Shaping a minibinder for a MerR-type protein

The target is an HTH MerR-type domain-containing protein from Bacillales, and the binder is a helical miniprotein of 65 residues. All structures and binding outcomes here are computational estimates; none has been measured.

Target sequence: MVVVKIGEYADLTGISKDTIRYYEKIGLLEPEIKNKHRNYKDNDAILINTIIKLKQTGFSLLEIKILFDWSKNLDQHKKLTQMEIQNVLQIKEIFQNKYAQIEQQENHIKQIKQVLLNANHKMEQLLERNKG

Starting binder: SDELRKEIFSLAEELLEYYEDNPLAYGVVGFIYIFVRRNGGKLSEETLKIFLEILKEFREAAKNQ

The predicted pose of the binder on its target:
Amino acid sequence: MVVVKIGEYADLTGISKDTIRYYEKIGLLEPEIKNKHRNYKDNDAILINTIIKLKQTGFSLLEIKILFDWSKNLDQHKKLTQMEIQNVLQIKEIFQNKYAQIEQQENHIKQIKQVLLNANHKMEQLLERNKG
Amino acid sequence: SDELRKEIFSLAEELLEYYEDNPLAYGVVGFIYIFVRRNGGKLSEETLKIFLEILKEFREAAKNQ
């Protein structure tokens, strides 16, 4: 396990120091405090990369926090509380919305591919008219 | 169980390497990895099996690529 300071961690993850501190503030990132200094671990790098990847695909920080906070209220030996049921419903909705978003993006990409194919065909027609 | 968690960790680590260039797949697999590492002792066997099944579906999708 490698421990690094915030500046080196920012370079490794590609996010700003301000963003790292904000993730700490909201509880997504929990660095170790040793000798009054913050230390970041290798498995924190996987966490940061996970957050970056999820944001790249359109998840909000609120959605990401909801996903990671799910287990705060779970007890494997008890029936789900009303709060825990609500958390599971939120996670289910998050996944359903992402699926719908991806399906819409897939359809849009398919439409753009057709536009490009048609444009290429029109270019071929122009070339033929000018004695290729 | 410890067996389920170990299987989840091993498969997720393999998939994270494979899906490095697929942000959505990486993000979901990475979430499962971190979530189970942080909370696996509190998660029911049913929940762990669901996560493992999801990871296996990612592995199957990788084989079809």

The binder lies against the target mainly through its second helix. At one end, Pro23, Leu24 and Tyr26 meet the target around Lys53 and Thr57. Further along, Phe31, Tyr33, Ile34 and Phe35 cover a largely hydrophobic target patch made of Ile46, Leu47, Leu67, Phe68, Trp70 and Ser71. Each variant makes swaps in the best binder so far, called the reference.

Pro23 rests on target Lys53 and Gln56, and Arg38 hydrogen-bonds to the backbone of target Leu28. Does P23V+R38N give better predicted affinity than the starting design has?

Result: No, poorer. The variant cannot be placed reliably on the target, so its contacts offer no explanation.

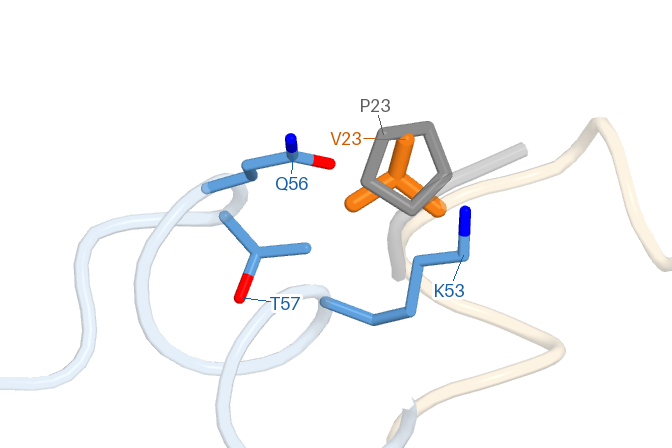
P23V beside target Lys53, Gln56 and Thr57, with the old side chain gray, the new one orange and target residues blue. In every panel, a dashed line is a polar contact in that particular model; only those that persist from model to model count as bonds in the text.

Leu24 lies against target Thr57 and Ile102, while Arg37 grazes target Asn43. Would one expect L24P+R37Y to bind less well than the reference?

Result: Yes, far weaker binding is expected. No dependable bound structure emerges, and either swap or their combination could be responsible.

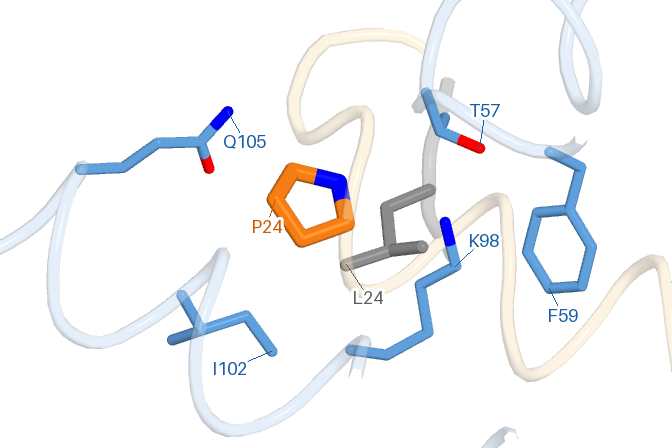
L24P near target Thr57, Phe59 and Ile102.

Gly27 sits just within reach of target Thr50, Lys53 and Leu54, and the binder's loop residue Leu43 brushes target Leu74. Is G27L+L43M predicted to be a better binder, a worse one, or equivalent?

Result: Far worse, with no clear binding position. Leucine may be too large for the space over glycine, though its effect is not isolated.

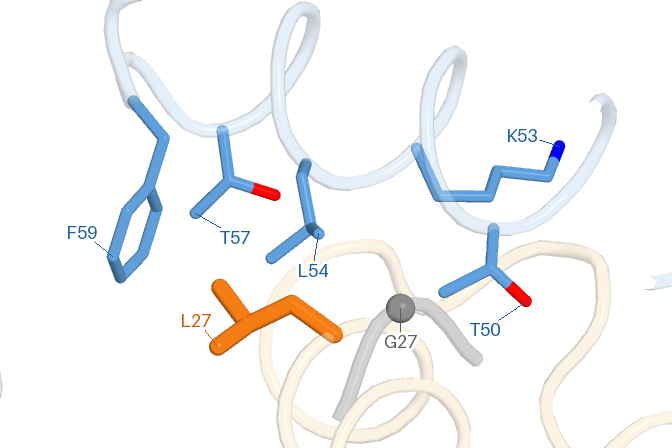
G27L facing target Thr50, Lys53 and Leu54.

G27Q+R38L changes the same glycine and removes the arginine that bonds to target Leu28. Does it improve predicted affinity?

Result: No, it is much poorer, and the placement is again uncertain. Crowding at binder position 27 and the loss of a hydrogen-bond donor are both plausible causes.

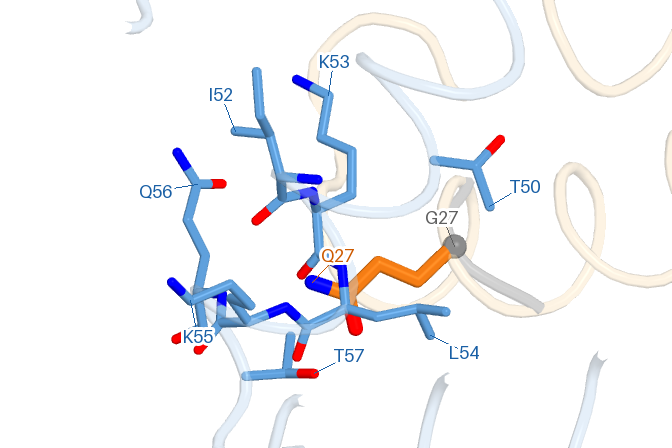
G27Q laid onto the earlier design's pose, near target Thr50, Lys53 and Leu54.

Gly27 faces target Lys53 and Leu54, Asn39 skims target Ser71, and the binder's Gly41 and Phe51 make no lasting target contact. Should G27K+N39G+G41A+F51L be expected to bind less well?

Result: Yes, much weaker binding is expected, with no settled arrangement. Three long side chains at position 27 have now accompanied large losses, which suggests limited room there.

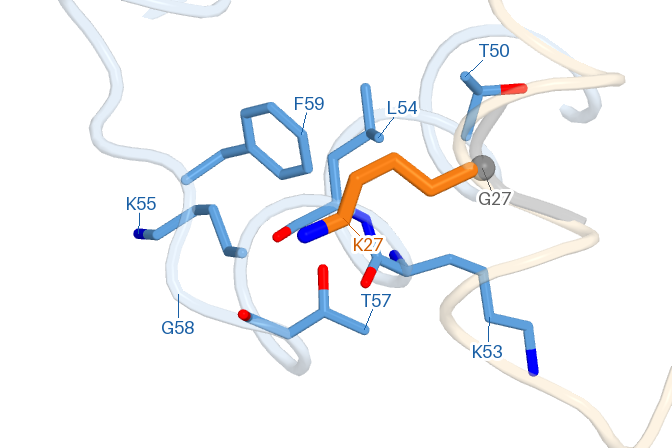
G27K superimposed on the earlier design's pose, near target Lys53, Leu54 and Thr57.

Phe31 presses on target Leu67 and Phe68, while Phe51, in the binder's third helix, has no regular partner on the target. Is F31M+F51Y modelled as better, worse, or equivalent?

Result: About equivalent, so the starting design stays. Met31 keeps both contacts and Tyr51 just reaches target Trp70, which binder Phe35 no longer covers. Flexible, hydrophobic methionine seems a passable substitute in this setting.

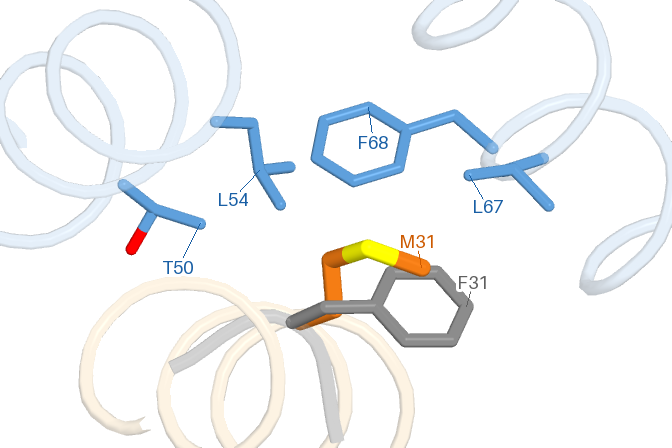
F31M beside target Leu54, Leu67 and Phe68.

Gly27 only grazes target Thr50, Lys53 and Leu54, and Arg38 reaches the backbone of target Leu28. Does G27A+R38N raise predicted affinity?

Result: Yes, and this variant becomes the reference. Ala27 nestles against target Lys53 and Leu54, probably because one methyl group fills the gap without crowding it. Asn38 hydrogen-bonds to target Ser71 and leans on Lys72. Elsewhere, binder Arg37 gains a salt bridge to target Asp44, and binder Lys42 meets target Asp75 and bonds backbone to backbone with Gln76. Either swap or both may supply the gain.

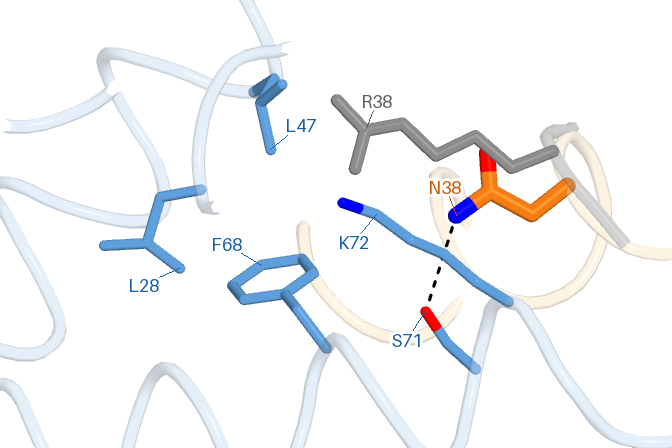
R38N among target Leu28, Ser71 and Lys72.

Gly30 lightly touches target Thr50, and Asn38 now engages target Ser71 and Lys72. Would one anticipate weaker binding from G30E+N38Q?

Result: Yes, far weaker binding is anticipated, and no trustworthy complex forms in the model. Glutamate may force bulk and charge into a tight spot, while glutamine may overshoot the serine.

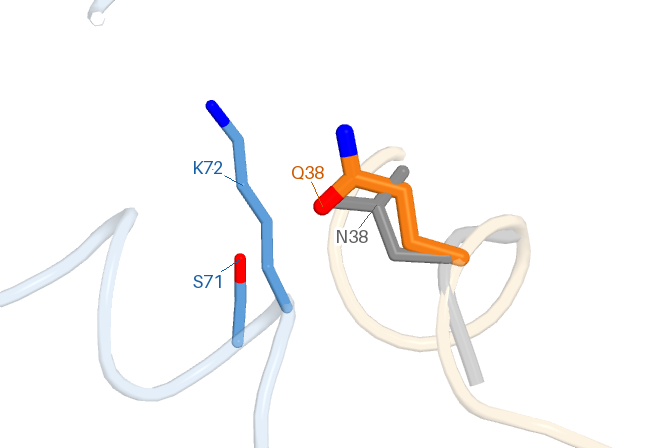
N38Q laid onto the earlier design's pose, beside target Ser71 and Lys72.

Arg37 pairs with target Asp44, and Asn39 hydrogen-bonds to the backbone of target Ser71. How is R37Y+N39S predicted to bind: better, worse, or equally?

Result: Better, and both swaps are kept. Tyr37 lies against target Asn43 and hydrogen-bonds to it, Ser39 only skims target Ser71, and binder Thr47 loses its packing against target Gln76. The broad tyrosine ring may make up for the salt bridge, since exposed charge pairs often contribute little.

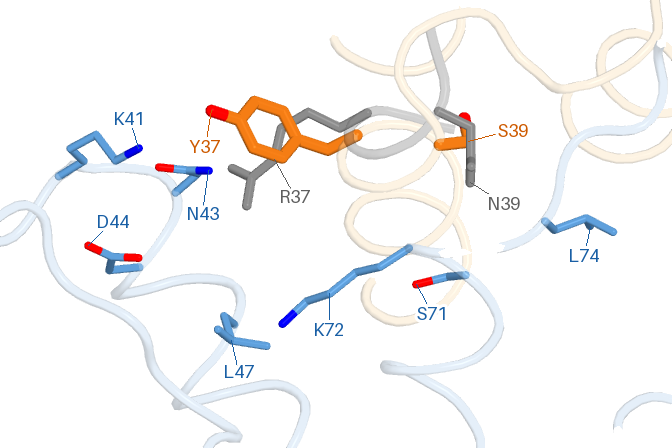
R37Y and N39S near target Asn43, Asp44 and Ser71.

Ile34 sits among target Ile46, Leu47 and Phe68, and Lys42 holds the target loop at Asp75 and Gln76. Does I34L+K42N give better computed affinity?

Result: No, poorer. Both new residues keep those contacts, Leu34 adds target Thr50, and binder Leu24 reaches target Ile102. However, binder Asn38 loses its hydrogen bond and packing with target Ser71. Leucine's different branching may shift the helix.

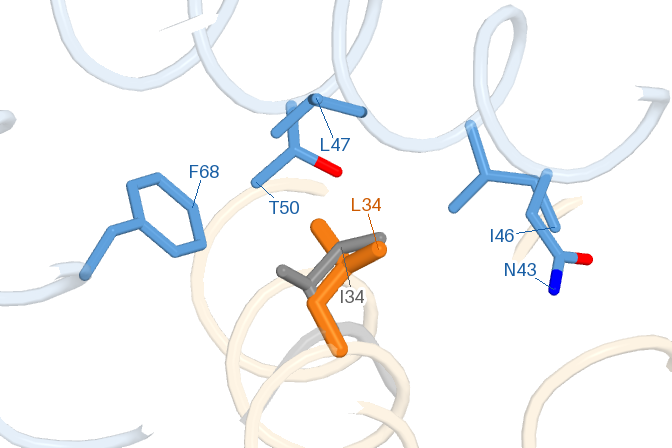
I34L among target Ile46, Leu47, Thr50 and Phe68.

In the binder's loop, Lys42 bonds to the backbone of target Gln76, and Ser44 grips that glutamine through both backbone and side chain. Is K42H+S44H expected to weaken binding?

Result: Yes, greatly. His42 only brushes target Asp75 and Gln76, His44 grazes target His77 and Lys78, and binder Thr47 loses its hydrogen bond to Gln76. The rings probably cannot reproduce the compact network around this glutamine.

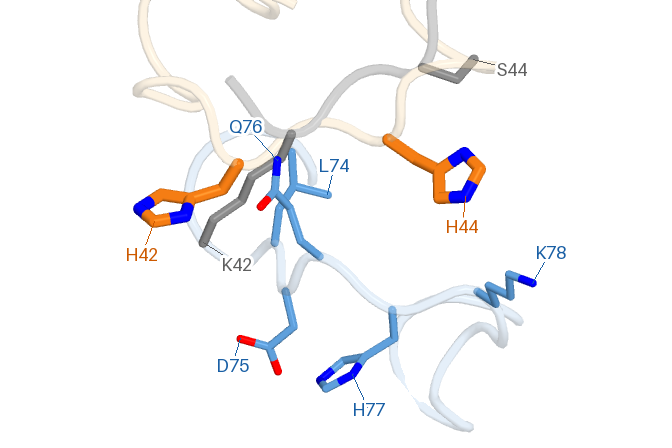
K42H and S44H along target Asp75, Gln76, His77 and Lys78.

Glu20 makes marginal contact with target Lys53, and Lys42 rests on target Asp75. Is E20L+K42R a better, worse, or equivalent binder in the prediction?

Result: Roughly equivalent, and the reference stands. Leu20 remains marginal. Arg42 keeps the lysine's contacts, lies on target Leu74 and adds hydrogen bonds to the target backbone at Lys72 and Leu74. These extra contacts bring no evident gain.

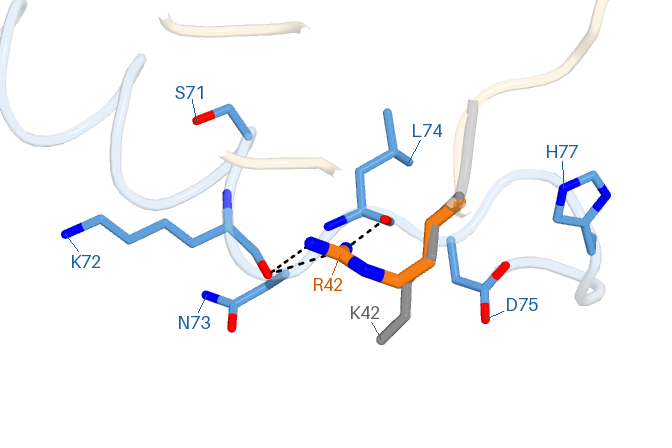
K42R beside target Lys72, Leu74 and Asp75.

Leu24, near the start of the second helix, lies on target Thr57, while Lys49 in the binder's third helix has no steady target partner. Does L24P+K49E improve modelled affinity?

Result: Yes, and both swaps carry forward. The contacts do not explain it: Pro24 scarcely meets target Thr57, Glu49 finds no partner, and binder Tyr37 loses its hydrogen bond to target Asn43. Proline is often tolerated in a helix's first turn. L24P and R37Y, so unfavorable together in the starting design, now coexist in the reference.

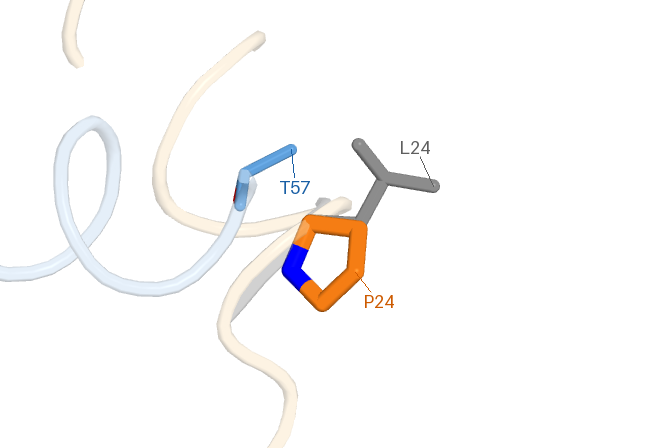
L24P beside target Thr57.

Ala27 meets target Lys53 and Leu54, Gly30 skims target Thr50, and binder Phe31 and Ile34 cover the hydrophobic patch around target Phe68. Would one expect A27S+G30Y+F31I+I34T to bind less well?

Result: Yes, far weaker binding is expected, with no reliable placement. Added polarity at 27 and 34, bulk at 30 and the missing ring at 31 could each contribute.

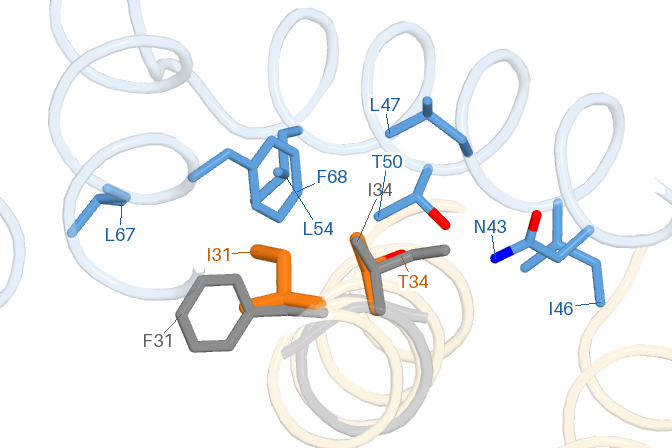
I34T and F31I laid onto the earlier design's pose, near target Ile46, Leu47, Leu67 and Phe68.

Pro23 rests on target Lys53 and Gln56, Ser39 grazes target Ser71, and binder Asn22 and Ile50 make no consistent target contact. Is N22D+P23V+S39A+I50E predicted to be better, worse, or equivalent?

Result: Better, making it the new reference. Contacts are essentially unchanged, with Val23 taking over proline's partners, so the cause is unclear. Alanine may steady the helix, or added negative charge may suit the target's lysines.

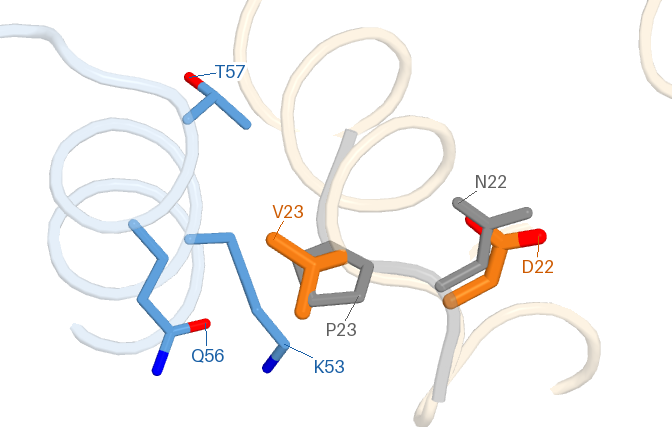
P23V and N22D near target Lys53, Gln56 and Thr57.

Val23 and Pro24 sit by target Gln56 and Thr57, Phe31 covers target Leu67 and Phe68, and Asn38 bonds to target Ser71. Does V23P+P24L+F31Y+N38R increase predicted affinity?

Result: No, it falls, even though Leu24 regains target Thr57 and Ile102 and Tyr31 adds a bond to the backbone of target Leu67. Arg38 gives up the serine bond and brings positive charge close to target Lys72, a likely cost. Binder Tyr33 and Ser44 also lose packing against target Asn43 and Gln76, respectively.

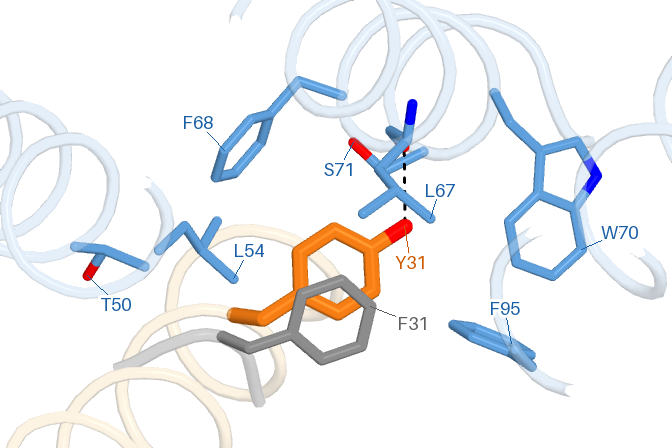
F31Y near target Leu67, Phe68 and Trp70.

Phe35 spans target Trp70, Ser71 and Leu74, and Ala39 just touches that serine. Should weaker binding be anticipated for F35M+A39G?

Result: Yes, by a wide margin. Met35 misses target Leu74 and binder Ile34 leaves target Ile46, although binder Leu43 reaches Leu74 and Tyr37 regains its bond to target Asn43. Methionine probably covers this surface less well than a ring, and glycine may loosen the helix.

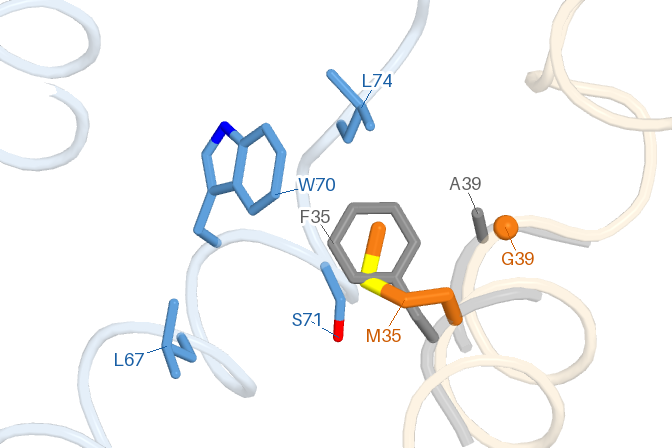
F35M and A39G beside target Trp70, Ser71 and Leu74.

Phe31 lies on target Leu67 and Phe68, and Ile34 on target Ile46, Leu47 and Phe68. Is F31H+I34T computed to be a better, worse, or equivalent binder?

Result: Far worse. His31 keeps both partners, but Thr34 retains only target Phe68, and binder Tyr26 loses target Thr50. Smaller, more polar side chains appear to match this oily patch poorly.

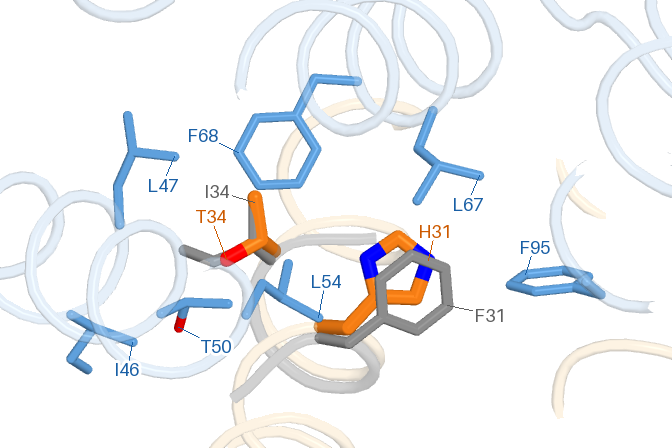
I34T and F31H facing target Ile46, Leu47, Leu67 and Phe68.

Phe31 covers target Leu67 and Phe68, and Leu43 leans on target Gln76. Does F31M+L43N give better predicted affinity?

Result: No, poorer. Asn43 of the binder bonds to target Asp75, but Met31 leaves its usual partners and only grazes target Thr50 and Leu54. Binder Phe35 trades target Trp70 and Leu74 for Phe68, whose backbone also bonds to binder Asn38. Since methionine is tolerated alongside F51Y, the loss may reflect L43N or the changed surroundings.

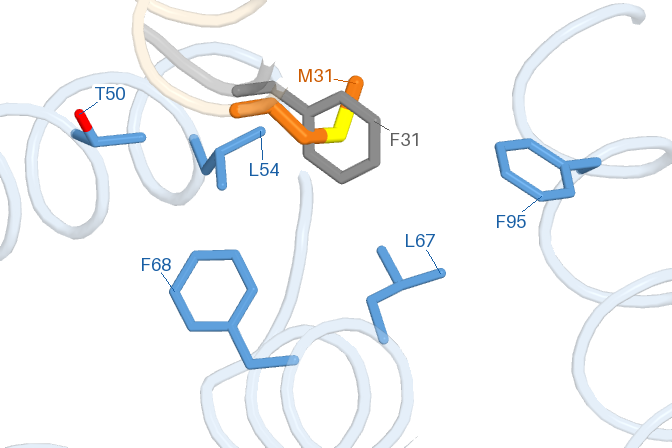
F31M among target Thr50, Leu54, Leu67 and Phe68.

The best design overall carries N22D+P23V+L24P+G27A+R37Y+R38N+N39A+K49E+I50E. It is predicted to bind far better than the start, and its interface is modelled with confidence.

Final binder: SDELRKEIFSLAEELLEYYEDDVPAYAVVGFIYIFVYNAGGKLSEETLEEFLEILKEFREAAKNQ

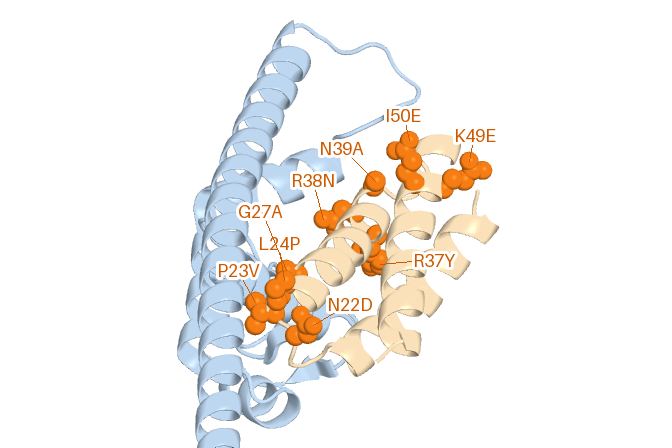
The final complex, with the target pale blue, the binder pale orange and side chains that differ from the start as orange spheres.

What does this target want from a binder? The predictions favor a hydrophobic helix face, with Phe31 on target Leu67 and Phe68, Ile34 on target Ile46, Leu47 and Phe68, and Phe35 across target Trp70, Ser71 and Leu74. Binder Leu16, Val23, Tyr26, Tyr33 and Tyr37 extend that surface. Where the helix passes target Thr50, Lys53 and Leu54, they favor small residues: alanine at 27 and glycine at 30. They also favor short polar side chains at the far end, with Asn38 bonding to target Ser71, and Ser44 and Thr47 joining the Lys42 backbone to hold target Gln76.

The predictions disfavor bulk at binder positions 27, 30 and 44, polar replacements at 31 and 34, loss of the ring at 35, and positive charge at 38 beside target Lys72. Every variant combines swaps, so these preferences are inferences, and a swap that appears in a losing combination may still belong in a better one.